# A nanobody on the helical face of an AraC/XylS-type domain

The binder covers a mostly helical surface of an HTH araC/xylS-type domain-containing protein from Hydrocarboniphaga effusa. One helix presents leucines and alanines among charged arginines and glutamates, and a nearby helix adds a histidine and a valine.

Target sequence: MNRLDGDPGASVAASRRASGTSLRMLEARAFIEAHFTHPITPTRIARHVGLATPLLNREFQRAFGESPRQVLMNCRMRAAHDRLADGTPTTEVALQVGYHSDRTFAADYRKWLSAAQ

Starting nanobody: QVQLQESGGGSVQAGGSLTLSCAASGYSVSTLTTGWFRQAPGKENEGVAAIMANSDYTTYADSVKGRFTISRDNAKDTVYLRMNSLKPEDTAIYYCASRLRIGGRPIDFVYWGQGTQVTVSS

This is the structural model for those sequences.
């Protein structure tokens, strides 16, 4: 893989390093998407992809325009939205998507709905 | 150690389809998280799609959702990227990269292929 910035050897190494970081960011996103019902944290996500937490947070924001917590919230809220549309009671939906508090869930869901408009 | 070889690149007209292959050797492809990446002239490297180790879980960049499909054939140790509804903006060198984790702790090896050119003419 080449970016022609003058030194071809440096350009190949930079491209491979960038690809490794991008692959880790896709893995981090997939980890969130697969485990959003559990109490995962940025530190747990960073460990999953072999990065320090500050580096995960920075590179994840750069790759997706959202923090890992924002992606987690969106996964939970999208799943909750689908389940509520299917008729599942709110109290059951909150637990199913990883909330321990009905009040916190309701507040976050209302906020998510207004932002999605 | 893992070696990756891409194939299936070429030239197509806009709206066309191509399927890229990433053949792995050295480890079962089922144990590798494999991603497709692309780099167009003058642009930064972009992650396109990935399929997770030990599952069929997949993820895609927003720019290709609904048009591209990543899949894995464990019997052939190959990961595929089926690209439909191709646009001139999809023109790039495409390459695969794989990440190997061994044991219960993350052991983090990343391997790269050499790349294959995809050109989409308007």
């Amino acid at each position: 893989m080449n970016r022609l910035d003058g030194d071809p050897g440096a350009s190949v190494a930079a491209s491979r390093r960038a690809s490794g970081t991008s692959l880790r960011m896709l893995e981090a996103r997939a980890f969130i998407e697969a485990h959003f019902t559990h109490p995962i944290t940025p530190t747990r996500i960073a460990r999953h992809v072999g990065l320090a937490t500050p580096l995960l947070n920075r590179e994840f924001q750069r790759a997706f325009g959202e923090s890992p917590r924002q992606v987690l919230m969106n996964c939970r809220m999208r799943a909750a939205h689908d389940r509520l549309a299917d008729g599942t009671p709110t109290t059951e939906v909150a637990l199913q998507v990883g909330y321990h508090s009905d009040r916190t869930f309701a507040a976050d869901y209302r906020k998510w709905l207004s932002a999605a408009q | 150690q893992v070696q990756l070889q891409e194939s299936g690149g070429g030239s197509v007209q806009a709206g066309g389809s191509l399927t890229l292959s990433c053949a792995a050797s050295g480890y079962s492809v089922s144990t590798l998280t494999t991603g497709w990446f692309r780099q167009a002239p003058g642009k930064e490297n972009e992650g396109v799609a990935a399929i997770m180790a030990n599952s069929d879980y997949t993820t895609y960049a927003d720019s290709v959702k609904g048009r591209f499909t990543i899949s894995r054939d464990n019997a052939k140790d190959t990961v595929y990227l089926r690209m439909n509804s191709l646009k001139p903006e999809d023109t790039a060198i495409y390459y695969c990269a794989s990440r190997l984790r061994i044991g219960g702790r993350p052991i983090d090896f990343v391997y790269w292929g050499q790349g294959t050119q995809v050109t989409v003419s308007s």

All structures and effects described here are computed predictions, and real binding may differ. Residues are numbered sequentially along each chain, without an antibody numbering scheme. Each variant is built on the best design so far, called the parent sequence, and compared with it.

## CDR3 and CDR2 along the main helix

The first replacement is R99N in CDR3. The binder's Arg99 forms a salt bridge with target Glu27 and a hydrogen bond to the backbone of target Val49, but it also lies near the positive charge of target Arg24. Computed binding goes up sharply, and the variant becomes the parent sequence.

Asn99 only grazes target Leu23 and Arg24. The nanobody shifts, bringing its Tyr95 against target Arg16 and its Pro106 against target Val49, while its Met52 leaves target Glu27. In this version of the loop, the new seating and relief from repulsion may outweigh the lost salt bridge.

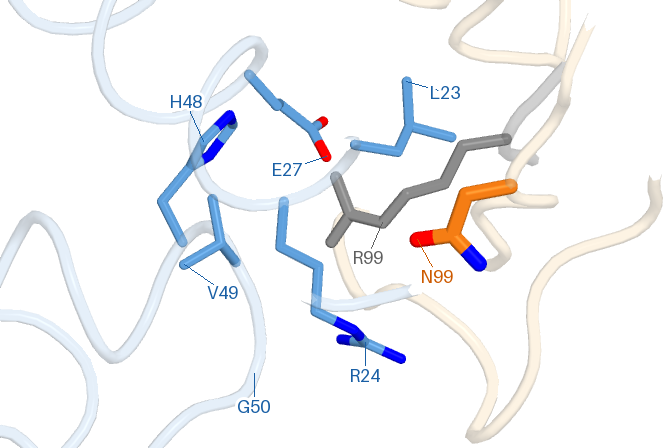
R99N is shown with the old side chain in gray, the new one in orange, and target residues including Leu23, Arg24, Glu27 and Val49 in blue. Throughout, dashed lines are the polar contacts of just the one model drawn; the description keeps to bonds found in a majority of the models.

Next, Y57E in CDR2 is paired with S98D in CDR3. The binder's Tyr57 rests against target Ala34, and its Ser98 brushes target Leu23. The result is a large predicted loss, and neither replacement is kept. The nanobody can no longer be placed reliably. Both new carboxylates would sit near nonpolar groups, and Glu57 might also be repelled by target Glu33, so either could be responsible.

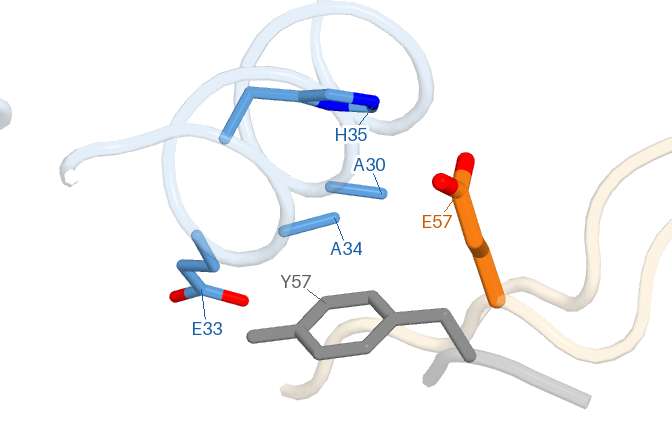
Y57E is shown beside target Ala30, Glu33, Ala34 and His35.

N99R and R101K change CDR3 together. The binder's Asn99 lightly touches target Leu23 and Arg24, while its Arg101 makes a salt bridge with target Glu27 and hydrogen bonds to the side chain and backbone of target His48. The pair is predicted to diminish binding, so the parent sequence stands.

In a shifted pose, Arg99 pairs with target Glu27 and again meets target Arg24, but Lys101 hardly reaches target His48. The binder's Met52 regains target Glu27, while its Pro106 and Ile107 lose their contacts with target Val49 and Arg24, respectively. Lysine probably cannot reproduce the spread of hydrogen bonds that arginine offers, although this variant does not isolate that effect.

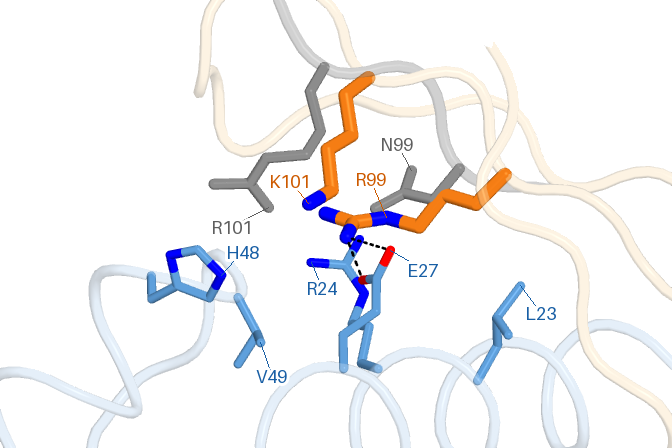
N99R and R101K appear with target Leu23, Arg24, Glu27, His48 and Val49.

Another variant combines Y57A with I107R. The binder's Tyr57 lies against target Ala34, and its Ile107 has a backbone hydrogen bond with target Arg24. Computed binding goes up, and both replacements enter the parent sequence. Ala57 makes no lasting contact, and Arg107 keeps the backbone bond, which needs no particular side chain. The tyrosine ring appears dispensable, but the contacts do not explain the gain.

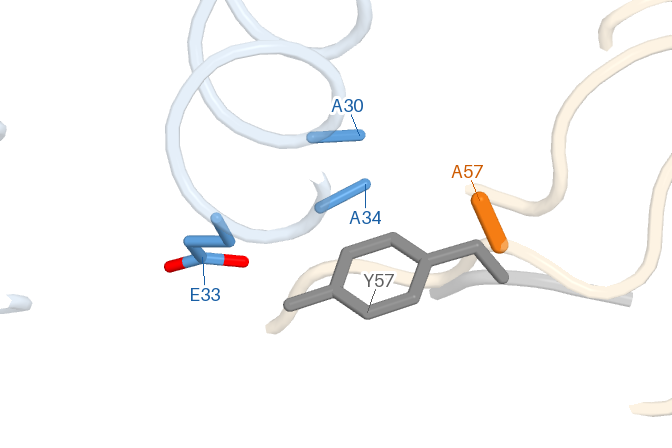
Y57A is shown near target Ala30, Glu33 and Ala34.

## The CDR3 loop and the center of the interface

G104P replaces a CDR3 glycine that makes glancing contact with target His48. Computed binding goes down steeply, and the glycine stays. No dependable pose emerges for the variant. Glycine permits backbone angles that proline forbids, so the replacement may distort the loop that carries the binder's Arg101 and Pro106.

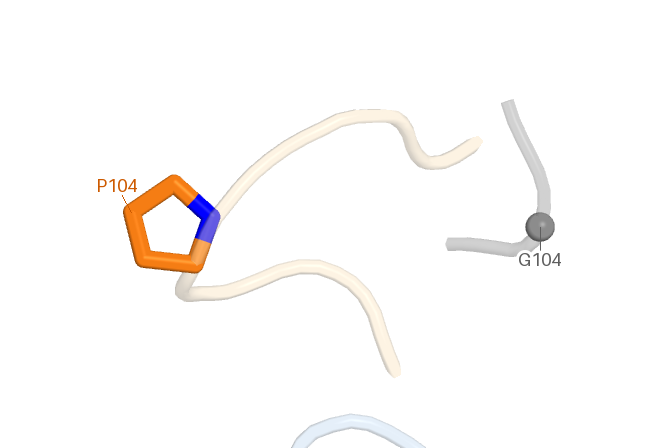
G104P is shown in close-up, with no target residue near enough to be drawn.

A50N and T59Y both enlarge CDR2 side chains. The binder's Ala50 sits against target Leu26, and its Thr59 touches target Leu26 and Ala30 while hydrogen bonding to target Glu33. Together they bring a large predicted loss and are dropped. The binding geometry becomes uncertain. A polar amide beside the leucine could be at fault, as could a bulky ring in the space that threonine fills.

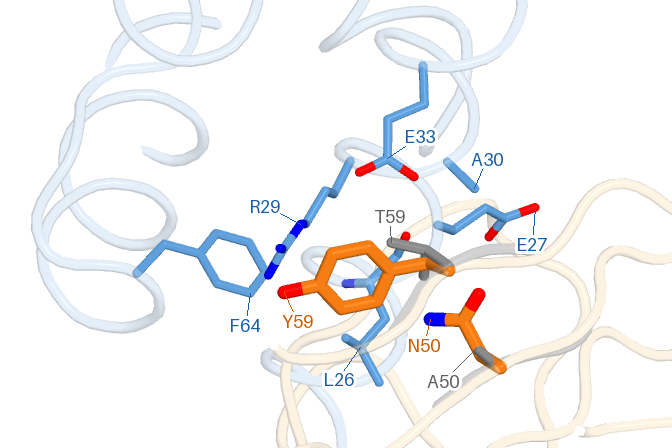
T59Y and A50N appear with target residues including Leu26, Ala30 and Glu33.

N99W puts a large aromatic side chain where the binder's Asn99 just reaches target Leu23. This is predicted to diminish binding, and asparagine is retained. Trp99 contacts target Leu23, Arg24, Glu27 and Val49, but the nanobody moves and its framework Trp112 comes away from target Arg16. The added local contact may come at the expense of the overall fit.

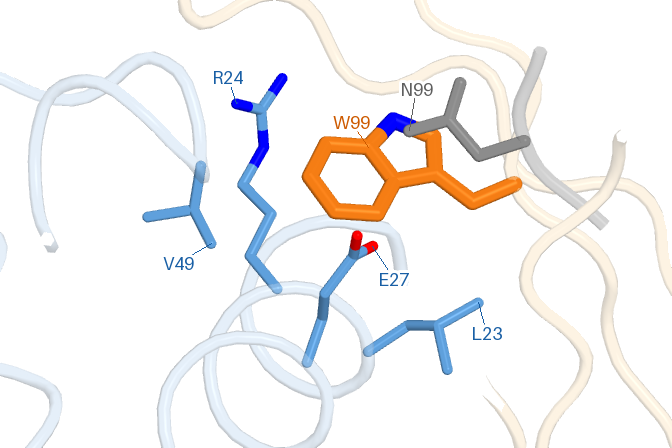
N99W is shown among target Leu23, Arg24, Glu27 and Val49.

A50E comes with R107Q. In the parent sequence, Ala50 touches target Leu26 and Arg107 has the backbone hydrogen bond with target Arg24. Computed binding goes down a long way, so the pair is set aside. There is no trustworthy pose to inspect. Glutamine could in principle keep a backbone bond, which makes a charge buried against leucine the likelier cause, though the two effects are not separated.

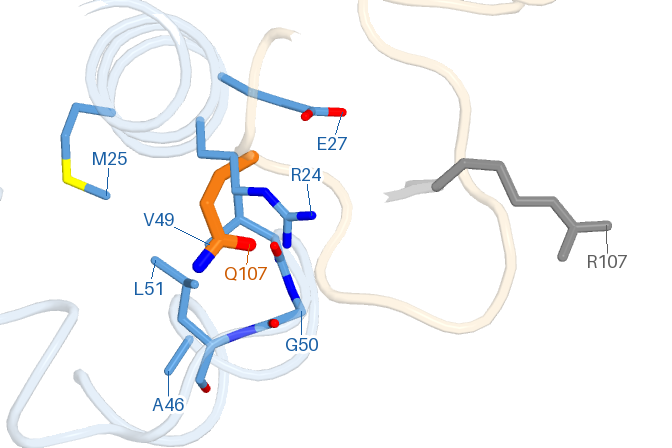
R107Q is shown with target residues including Arg24, Met25, Val49 and Leu51.

M52K alters a CDR2 methionine that lies across target Glu27 and Ala30. The predicted loss is large, and Met52 remains. The complex is too uncertain for new contacts to be assigned. Although lysine might seem a natural partner for the glutamate, this site probably suits a nonpolar side chain that can cover the alanine without burying a charge.

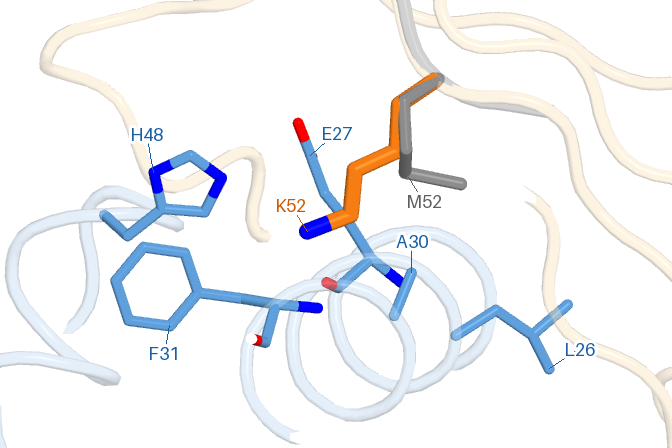
M52K appears beside target Leu26, Glu27, Ala30, Phe31 and His48.

N99D turns the amide of the binder's Asn99, which skims target Leu23, into a carboxylate. It is predicted to diminish binding greatly and is not carried forward. Asp99 lies close to the negative charge of target Glu27. Since asparagine and aspartate are nearly the same shape, repulsion is the likely explanation.

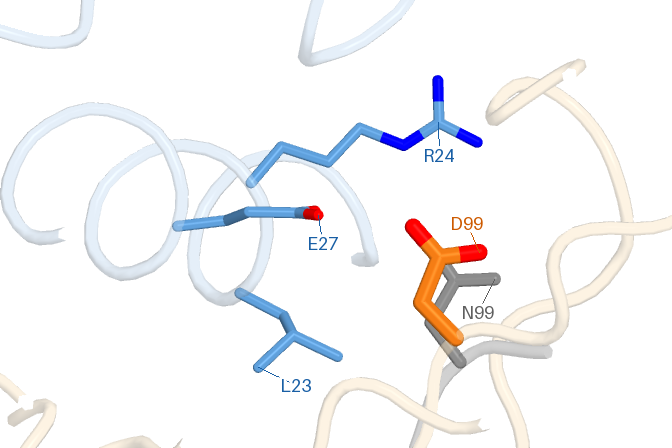
N99D is shown with target Leu23, Arg24 and Glu27.

T33A in CDR1 and S98G in CDR3 each remove a hydroxyl group. The binder's Thr33 rests on target Leu23 and Glu27, and its Ser98 is in marginal contact with that leucine. Computed binding goes down heavily, leaving the parent sequence unchanged. The variant finds no well-defined position on the target. Lost packing at position 33 or a looser backbone at the base of CDR3 could account for this.

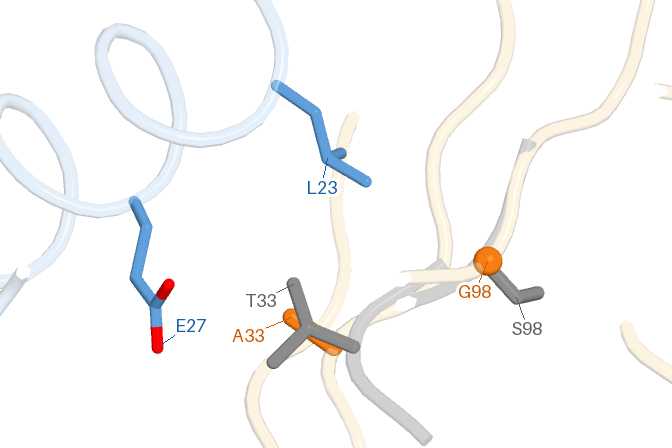
T33A and S98G appear next to target Leu23 and Glu27.

## Polar contacts and their neighbors

T59V and D108V exchange polar side chains for valine. The binder's Thr59 hydrogen bonds to target Glu33 and touches target Leu26 and Ala30, while its Asp108 forms a salt bridge with target Arg24. A large predicted loss follows, and both are discarded. No reliable arrangement of the complex is found. Valine resembles threonine in shape but can make neither polar interaction, which suggests that at least one of them matters.

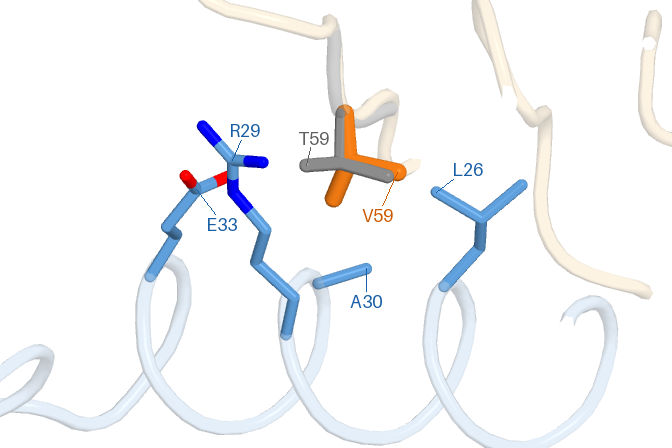
T59V is shown against target Leu26, Arg29, Ala30 and Glu33.

N99R is now combined with F109P. The binder's Asn99 has only a faint contact with target Leu23, and its Phe109 has no persistent partner on the target. The combination is predicted to boost binding and becomes the parent sequence.

Arg99 forms a salt bridge with target Glu27 and a hydrogen bond to the backbone of target Val49, while lying against the like-charged target Arg24. Pro109 makes no steady contact either. The binder's Trp112 gains target Arg17, and its Arg107 loses the backbone bond to target Arg24. Proline may shape CDR3 so that the bonds made by Arg99 outweigh the repulsion. Arg101 is also intact here, unlike in the earlier N99R variant, and neither replacement can be credited alone.

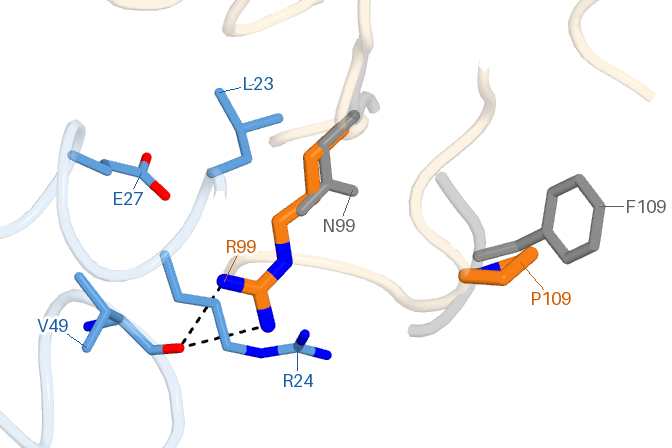
N99R and F109P appear with target Leu23, Arg24, Glu27 and Val49.

The next variant carries A50K and R101N. The binder's Ala50 meets target Leu26, and its Arg101 pairs with target Glu27 while both leaning on and hydrogen bonding to target His48. Computed binding goes down sharply, and neither is adopted. The pose is left unresolved. Asparagine is probably too short to span glutamate and histidine and has no charge, while lysine may crowd the leucine.

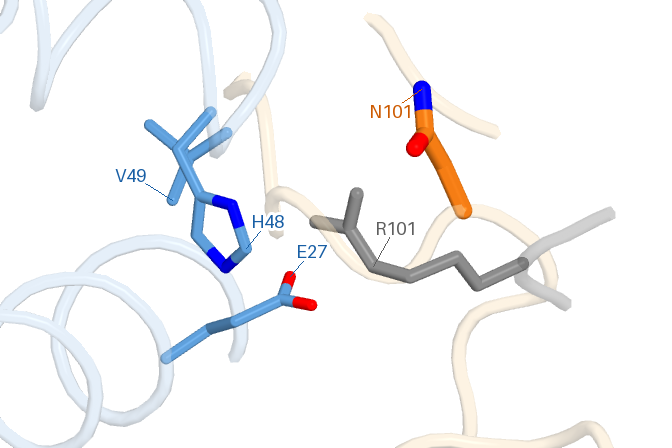
R101N is shown near target Glu27, His48 and Val49.

## Around the nonpolar patch

M52L is paired with R107E. In the current parent sequence, Met52 contacts target Ala30 and Arg107 has no stable contact. Computed binding is essentially unchanged, so the parent sequence is kept.

Leu52 covers target Glu27 and Ala30. In the binder's CDR3, Arg99 gains target Leu23, Arg105 gains a backbone hydrogen bond with target Arg24, and Pro106 moves from target Val49 to Leu51. The binder's Arg101 loses its salt bridge to target Glu27 and its bond to the backbone of target His48. These changes may cancel out, and leucine appears to preserve the nonpolar character of position 52.

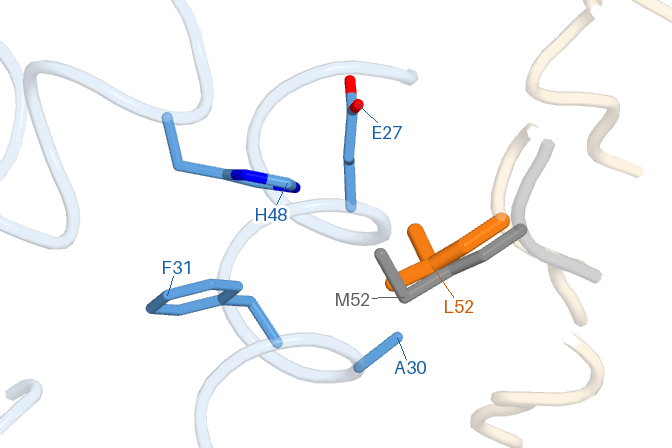
M52L is shown beside target Glu27, Ala30, Phe31 and His48.

G35S adds a small side chain in CDR1, where the binder's Gly35 is only just in contact with target Leu23. The outcome is a predicted loss, and glycine is retained. Ser35 and the binder's Arg99 both settle against target Leu23, but its Trp112 loses target Arg17. Even a little extra bulk here may disturb how the framework meets the target.

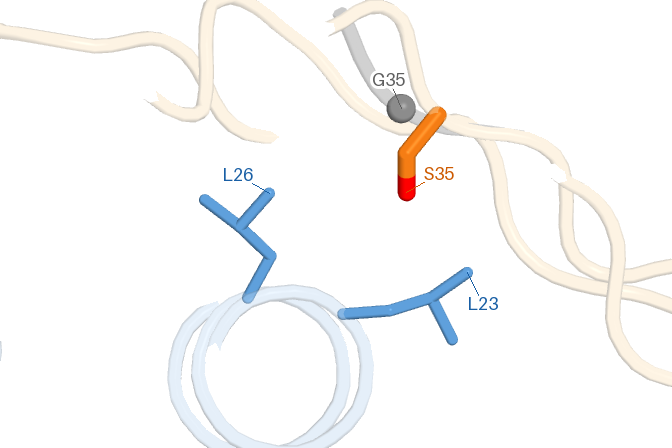
G35S appears with target Leu23 and Leu26.

## The whole interface

The best design is the parent sequence produced by N99R with F109P. It differs from the start by Y57A, I107R and F109P, since position 99 has returned to arginine. It shows a large predicted gain over the starting nanobody, and its interface is modelled with confidence. None of the three changed residues holds a steady contact with the target, so their influence is probably indirect.

Final nanobody: QVQLQESGGGSVQAGGSLTLSCAASGYSVSTLTTGWFRQAPGKENEGVAAIMANSDATTYADSVKGRFTISRDNAKDTVYLRMNSLKPEDTAIYYCASRLRIGGRPRDPVYWGQGTQVTVSS

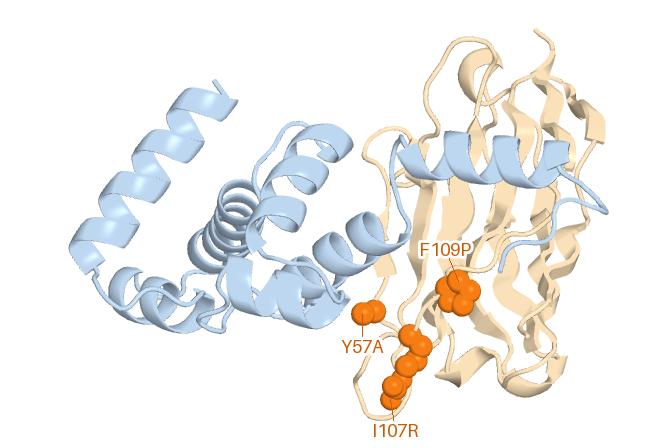
The final complex shows the target in pale blue and the binder in pale orange, with side chains that differ from the start as orange spheres.

The predictions favor a binder that covers the target's Leu23, Leu26 and Ala30 with uncharged side chains of fitting size. On the binder, that means a small Ala50, a nonpolar methionine or possibly leucine at 52, and Phe37 and Val110 against the leucine patch, with Gly35 leaving room. The binder's Thr33 and Thr59 combine packing with hydrogen bonds to target Glu27 and Glu33, respectively.

Beside that patch, the predictions favor complementary charges: binder Arg101 reaching target Glu27 and His48, and binder Asp108 pairing with target Arg24. The binder's Pro106 and Trp112 extend the contact to target Val49 and Arg17. Binder position 99 depends on its surroundings, with asparagine favored in the original loop and arginine favored alongside Pro109.

The predictions argue against aspartate or tryptophan at binder position 99, lysine at 52, proline at 104 and serine at 35. With less certainty, because the evidence comes from paired replacements, they also disfavor larger polar or charged residues at 50 and the loss of the binder's Thr33, Thr59, Ser98, Arg101 or Asp108.